The starting design is an 85-residue helical minibinder set against a DUF4274 domain-containing protein from Bacteroidota.

Target sequence: MKFVSEKDIDATIEALENYSDEQYEQQMEAFAEAQPVIFAWLFSEEFELLTEDERGYLQYLALIAWKSNEKVNGPVGAVSEDEIGEAEEKNYAMLEATTAKKFRDRLNPFFEETSQEDLLAFAEDAVLESEDDPDAIVSKEGREPIFIAIKTLIDVLTGVRVIECLGV

Starting design: NNGETYRRRARRSLGSLAKFRVRFALVAARIAADITYEELVELPGSEADDILDSMEEIVEESPDEIDEPEDRELLEEVVEKHRNA

Folding the sequences together gives this model.
Amino acid sequence: MKFVSEKDIDATIEALENYSDEQYEQQMEAFAEAQPVIFAWLFSEEFELLTEDERGYLQYLALIAWKSNEKVNGPVGAVSEDEIGEAEEKNYAMLEATTAKKFRDRLNPFFEETSQEDLLAFAEDAVLESEDDPDAIVSKEGREPIFIAIKTLIDVLTGVRVIECLGV
Amino acid sequence: NNGETYRRRARRSLGSLAKFRVRFALVAARIAADITYEELVELPGSEADDILDSMEEIVEESPDEIDEPEDRELLEEVVEKHRNA
């Protein structure tokens, strides 16, 4: 898998900002067609404790991450429920293993492990940009589930599952 | 220019994040309208009841974010179709 840079992510966001509602829905349809399991997982009961705005934000971030990776790496095979569950379980285990007190410092192990530092920084920035804003959409309770969801998405889309699963 | 938060950029593009959630759900509804409930539950990773609950929740809690009467009707019809299956 090729590296997905901040420049690629920014280009995707800029393109989406210029889309009509119909063009946005066409991209969401393409996402659902390419990754039906991921698309359904974003509706799952797992995210019921998020607010309406947090759910919309998660879906927005997921669309950006998927679209950015498709631009750089092309279409990838449909991700399975087992691949999502395995990646998510690993990510929560890593987060629980840290002894750091501040949320930002708890993310350090993810940055040490990742081969997609810019996608991961995108996820971190997305959940922490509201830290000092009293009108922030992402609550302190929403930071962890949103970050872990996007980290899991990055893992399953960018190929951790592909080569290592084959034992090569 | 590059200092804007992703939240503010998203809001400016789509009006509100609640509208983004509604559009995502309408895409799911168009897909679910064309399949049976048995096919919906057989999609790998599908949470058929969670998807239907999300559509219902949007109609009940976010009606102002649904721009067209046809979109509300689609959400309601898909939920009814699959809950009566």

Binder helix 2 lies at the centre of the interface, placing Phe20, Phe24 and Val27 on a largely hydrophobic target surface bordered by acidic residues. Helix 1 reaches the target loop around Ile137, helix 3 sits beside target Val37, and helix 4 runs past target Phe43, Ser44 and Glu45. All structures and outcomes here are computed predictions, not laboratory measurements.

## Variant 1: Arg30Gln

Problem: What happens when Arg30Gln removes a positive charge from binder helix 2?

Solution: The mutation is predicted to weaken binding greatly. Arg30 forms salt bridges with target Glu25 and Glu29, and with glutamine the binder cannot be placed reliably. Charge pairing at this acidic edge probably helps anchor the helix. The starting design remains the current lead.

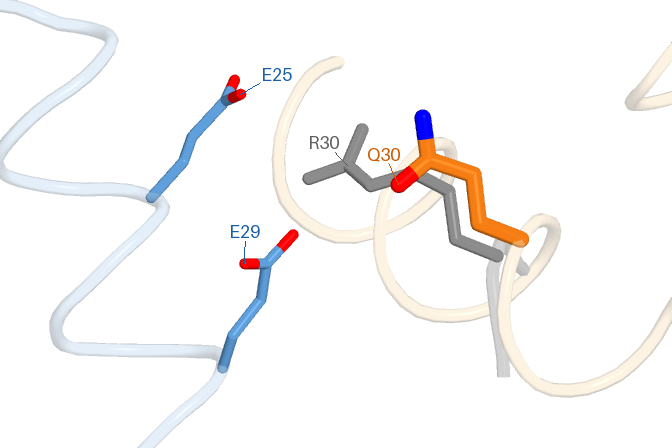
Arg30Gln overlaid on the earlier pose, with the old side chain gray, the new one orange and target Glu25 and Glu29 blue. Only one of the repeated predictions is pictured each time, with dashes for its possible hydrogen bonds; only those that persist from model to model count as bonds in the text.

## Variant 2: Phe24Asp

Problem: How does Phe24Asp, a small acid in the middle of binder helix 2, fare?

Solution: Predicted binding is far weaker. Phe24 nestles among target Met28, Phe31, Phe39, Leu42, Phe43 and Gln59, whereas the variant has no dependable bound arrangement. Aspartate would likely leave this oily pocket underfilled and bury a charge there.

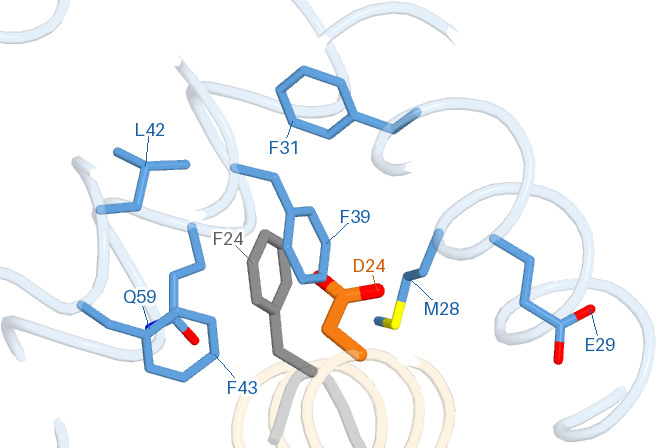
Phe24Asp superimposed on the earlier pose, among target Met28, Phe31, Phe39, Leu42 and Phe43.

## Variant 3: Arg21Asn

Problem: What follows from Arg21Asn, a shorter, neutral side chain on binder helix 2?

Solution: This is predicted to weaken binding sharply. Arg21 rests against target Glu52 and Arg55, despite sharing the latter's charge. The variant's placement is uncertain, but asparagine may be too short to keep that packing, and it has no charge to attract Glu52.

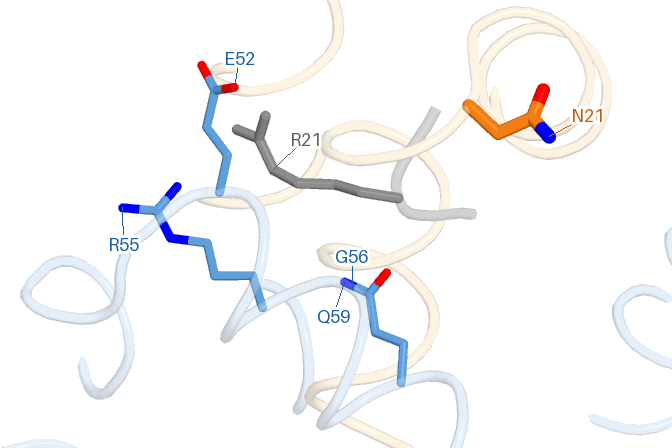
Arg21Asn laid onto the earlier pose near target Glu52 and Arg55.

## Variant 4: Arg7Gln

Problem: What does Arg7Gln do by neutralizing a position on binder helix 1?

Solution: It is predicted to strengthen binding greatly, and the variant becomes the current lead. Arg7 has a salt bridge to target Asp133 and touches Ile137. Gln7 gives up that bridge but packs against target Tyr57, Glu129, Ile137 and Val138, hydrogen bonding to the backbone of Ala126, Ile137 and Val138. Binder Arg11 also gains a salt bridge to target Asp53 and a hydrogen bond to the Asp135 backbone. A shorter side chain that can accept hydrogen bonds seems to suit this loop.

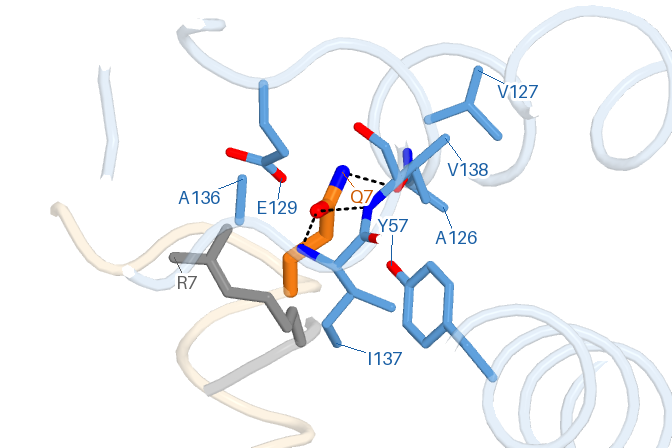
Arg7Gln with target Tyr57, Ala126, Glu129, Ile137 and Val138.

## Variant 5: Asp50Val

Problem: What is the effect of Asp50Val, from acidic to nonpolar, on binder helix 4?

Solution: Binding is predicted to weaken, so Asp50 stays. Aspartate touches target Ser44 and Glu45 and hydrogen bonds to the Glu45 backbone, while valine keeps only the Ser44 contact. Losing hold of Glu45 apparently costs more than is gained by removing a like charge.

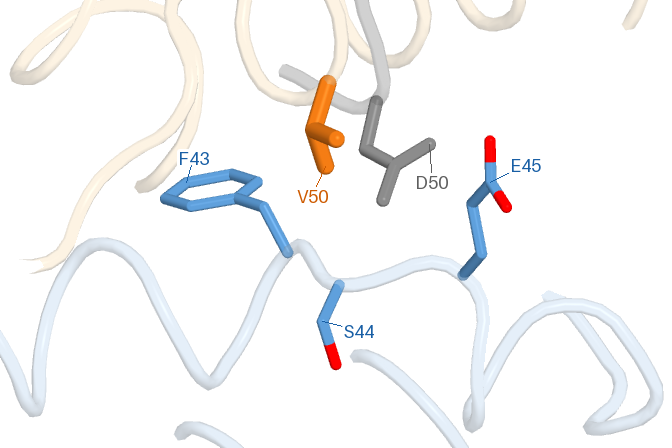
Asp50Val beside target Phe43, Ser44 and Glu45.

## Variant 6: Pro44Phe

Problem: How does the design respond to an aromatic ring on binder helix 3, through Pro44Phe?

Solution: The change is predicted to strengthen binding and joins Arg7Gln in the current lead. Proline contacts target Val37 and Glu81; phenylalanine instead lies on Pro36, Phe39 and Ala40, plausibly extending the hydrophobic interface. Binder Leu43 now meets target Pro36, and the backbone of binder Ser46 hydrogen bonds to target Glu81.

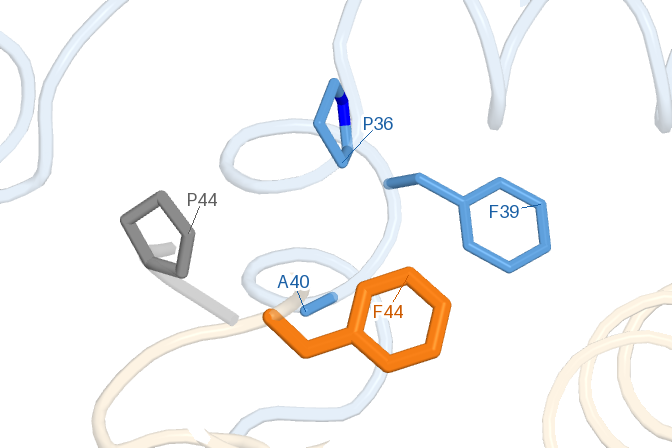
Pro44Phe with target Pro36, Phe39 and Ala40, the old binder overlaid on the new pose.

## Variant 7: Ser13Asn

Problem: What comes of Ser13Asn, a larger polar residue on binder helix 1?

Solution: Predicted binding is about the same, and the current lead stands. Both residues touch target Glu17, and asparagine adds a hydrogen bond to target Tyr24. That bond may merely replace one with water.

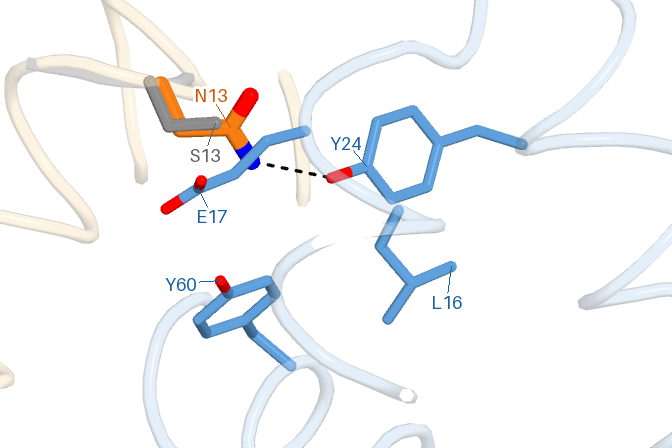
Ser13Asn near target Glu17 and Tyr24.

## Variant 8: Leu43Arg

Problem: How does Leu43Arg, which adds a positive charge to binder helix 3, compare?

Solution: Little change in binding is predicted, so leucine is retained. Arginine touches target Pro36 as leucine does, perhaps through its nonpolar stem. Binder Ala18 and Arg23 lose some packing without evident cost.

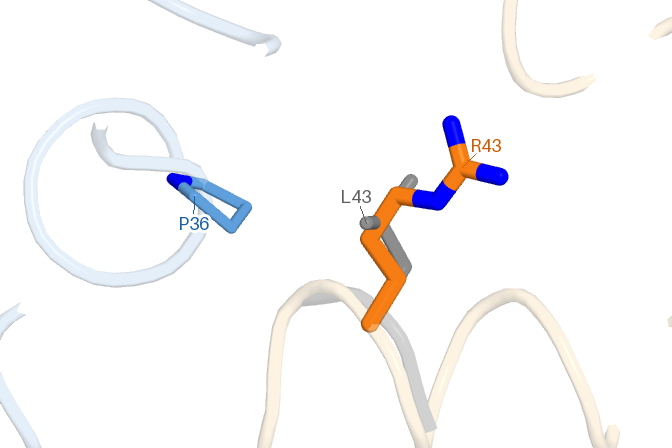
Leu43Arg beside target Pro36.

## Variant 9: Asp50Tyr

Problem: What does Asp50Tyr bring to binder helix 4?

Solution: It leaves predicted binding essentially unchanged and is not carried forward. Tyrosine keeps aspartate's contacts with target Ser44 and Glu45 and makes its own hydrogen bond to Glu45. Set beside valine, this suggests that engaging Glu45 matters more than charge or size.

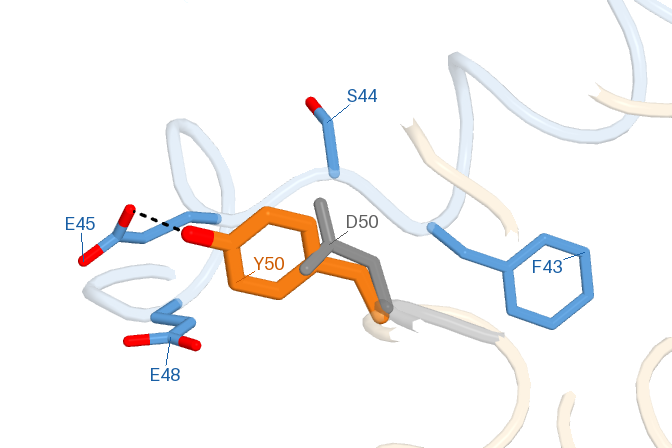
Asp50Tyr with target Phe43, Ser44, Glu45 and Glu48.

## Variant 10: Arg23Leu

Problem: What happens when Arg23Leu trades charge for a hydrophobic group on binder helix 2?

Solution: Modelled binding holds steady, as does the current lead. Leucine loses the salt bridge to target Asp21 but still packs against Asp21, Glu25 and Met28. Covering that surface may be this position's main job.

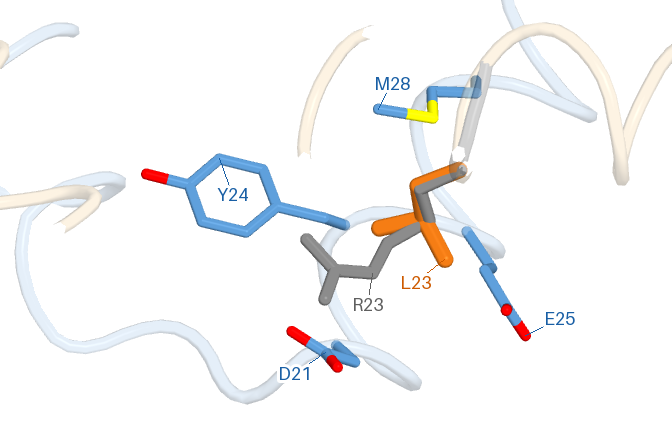
Arg23Leu alongside target Asp21, Glu25 and Met28.

## Variant 11: Arg11Glu

Problem: Where does the charge reversal Arg11Glu, on binder helix 1, leave the design?

Solution: It is about level in predicted binding, and Arg11 stays. Glutamate keeps contact with target Ile137 but loses the Asp53 salt bridge and the hydrogen bonds to the Asp135 and Ala136 backbone. Binder Gln7 also loses some contacts. New hydrogen bonds from the backbone of binder Tyr6 and Gln7, to target Glu129 and Tyr57 respectively, may compensate.

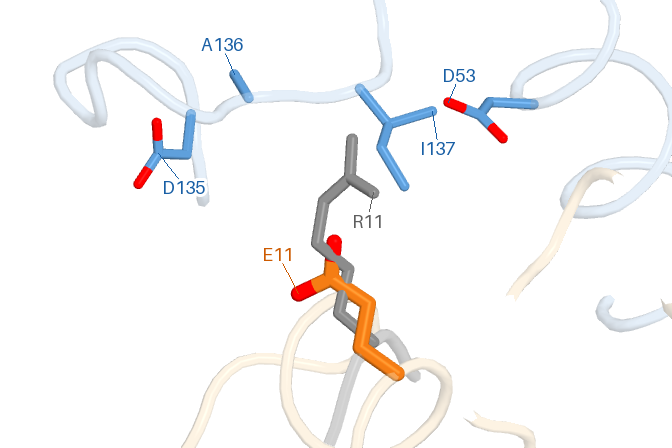
Arg11Glu with target Asp53, Asp135, Ala136 and Ile137.

## Variant 12: Gln7Glu

Problem: How does Gln7Glu, from amide to acid on binder helix 1, fare?

Solution: No appreciable shift in binding is predicted, so Gln7 remains. Glutamate loses the hydrogen bonds to the backbone of target Ala126 and Val127 but preserves those to Ile137 and Val138, along with packing on Tyr57. Its similar shape and ability to accept hydrogen bonds appear sufficient.

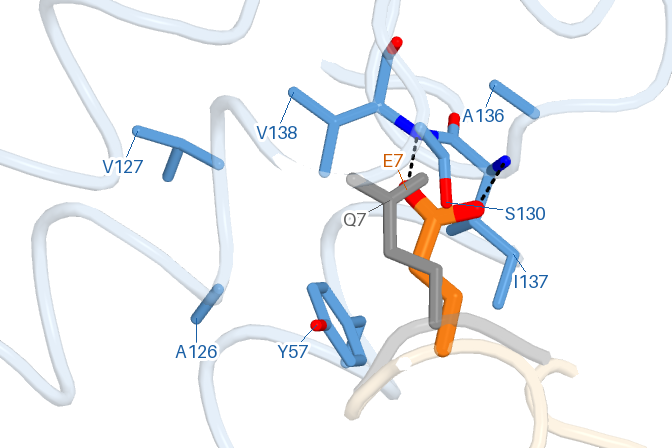
Gln7Glu among target Tyr57, Ala126, Val127, Ile137 and Val138.

## Variant 13: Leu43Glu

Problem: What does Leu43Glu do by placing a negative charge on binder helix 3?

Solution: The variant is expected to bind about as well as the current lead, which is kept. Glutamate, like leucine, touches only target Pro36, suggesting an exposed position with little preference for charge.

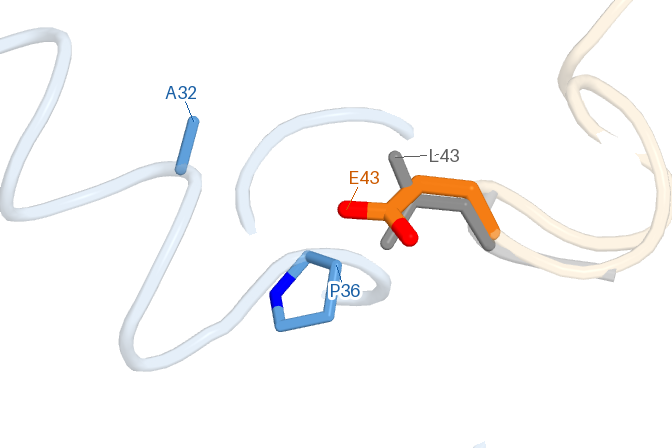
Leu43Glu near target Ala32 and Pro36.

## Variant 14: Phe24Lys

Problem: What results from Phe24Lys, a long, basic side chain on binder helix 2?

Solution: Lysine is predicted to weaken binding severely, so Phe24 stays. It still reaches target Met28, Phe39, Leu42, Phe43 and Gln59, though it loses Phe31, and binder helix 1 sheds a few contacts. As with aspartate, the likely cost is a charge in a hydrophobic pocket, together with the missing ring. Similar neighbours need not mean similar chemistry.

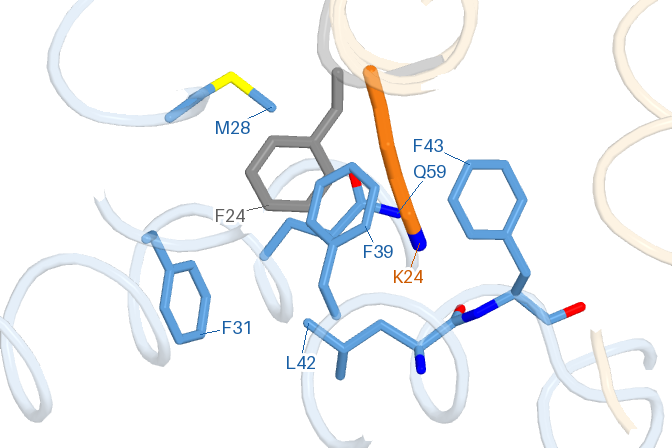
Phe24Lys among target Met28, Phe31, Phe39, Leu42, Phe43 and Gln59.

## Variant 15: Leu43Ser

Problem: What if Leu43Ser shrinks the side chain on binder helix 3?

Solution: Computed binding hardly moves, and the mutation is not kept. Serine only grazes target Pro36, so leucine's packing there appears to contribute little.

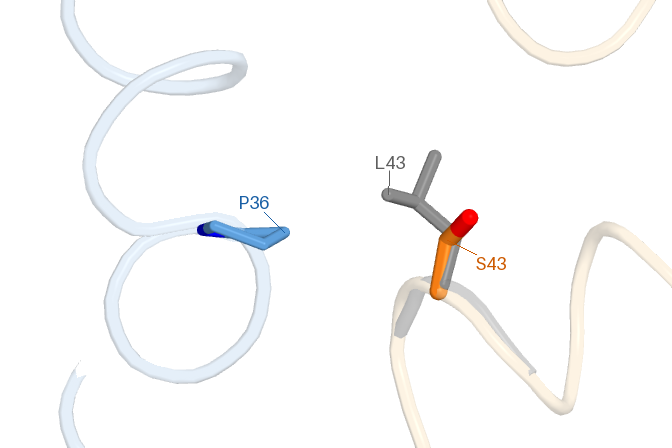
Leu43Ser next to target Pro36.

## Variant 16: Tyr6Gln

Problem: How does removing a ring from binder helix 1 with Tyr6Gln affect the design?

Solution: The prediction is for comparable binding, leaving Tyr6 in place. Glutamine loses target Ile13 but still meets Phe122, Asp125 and Ala126. Binder Arg9 gains a salt bridge to target Asp10, which may offset the loss.

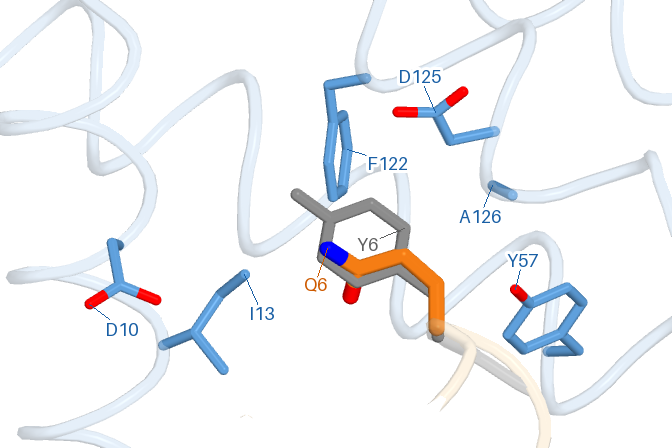
Tyr6Gln with target Asp10, Ile13, Phe122, Asp125 and Ala126.

## Variant 17: Glu47Asp

Problem: What follows when Glu47Asp shortens an acid on binder helix 4?

Solution: Predicted binding stays much the same, and Glu47 is retained. Aspartate keeps the contacts with target Ala40 and Ser44 and adds Trp41, but sits near the like charge of Glu81. The two effects may cancel.

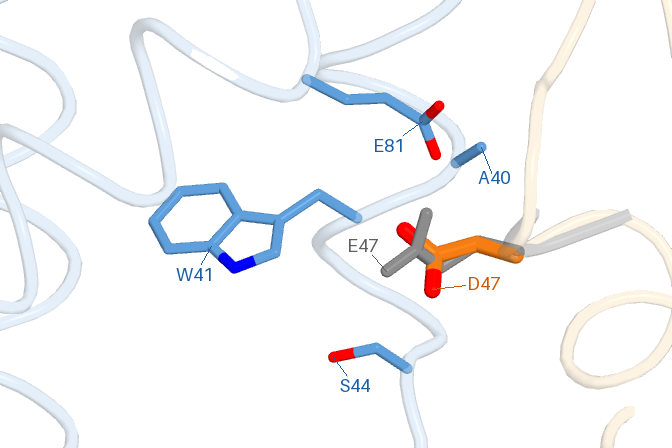
Glu47Asp near target Ala40, Trp41, Ser44 and Glu81.

## Variant 18: Leu17His

Problem: How does Leu17His, a polar ring on binder helix 2, compare?

Solution: Histidine is predicted to weaken binding, so Leu17 stays. Both residues touch target Asp53, Tyr57 and Ile137; histidine adds Gly56 and hydrogen bonds through its backbone to target Asp53. However, binder Arg21 loses its salt bridge to target Glu52, and the binder's own Asp53 comes close to target Glu45. These shifts, or a poorer match to the nonpolar neighbours, may outweigh the gains.

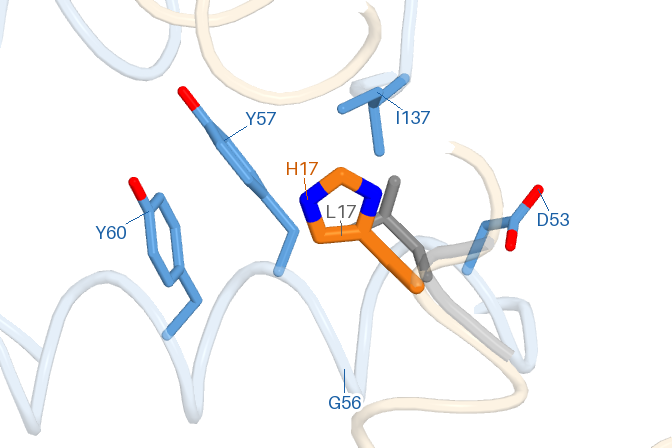
Leu17His among target Asp53, Gly56, Tyr57 and Ile137.

## What the target wants

The best design overall is Arg7Gln/Pro44Phe, which has a confidently modelled interface and is predicted to bind far more strongly than the starting design.

Final design: NNGETYQRRARRSLGSLAKFRVRFALVAARIAADITYEELVELFGSEADDILDSMEEIVEESPDEIDEPEDRELLEEVVEKHRNA

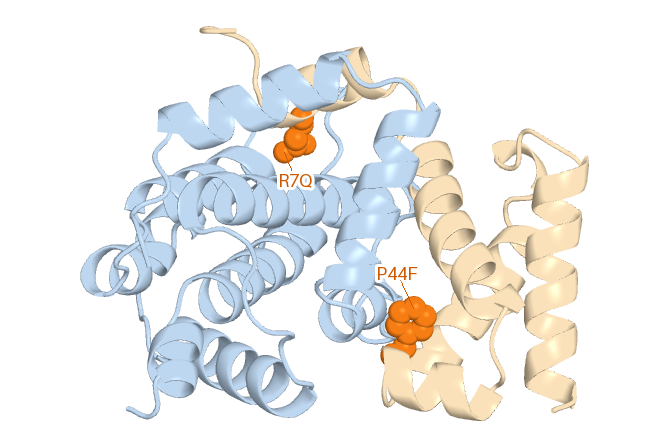
The whole final complex, with the target pale blue, the binder pale orange and the side chains changed by Arg7Gln/Pro44Phe as orange spheres.

The predictions favor a hydrophobic centre, with binder Phe24 filling the pocket lined by target Phe31, Phe39 and Phe43. Binder Phe44 extends that cover over target Pro36 and Ala40, while binder Leu17 rests against target Tyr57 and Ile137.

Around this centre, they favor particular polar groups. Binder position 7 does best with glutamine or glutamate hydrogen bonding to the target loop's backbone. Arginine suits positions 21 and 30, facing target Glu52 and Glu25, and position 50 prefers a residue that hydrogen bonds to target Glu45, as aspartate and tyrosine do. Binder positions 6, 11, 13, 23, 43 and 47 tolerate the mutations tried, each made singly.

In the binder, the predictions argue against a charge at position 24, neutral amides in place of Arg21 or Arg30, arginine at 7, histidine at 17 and valine at 50.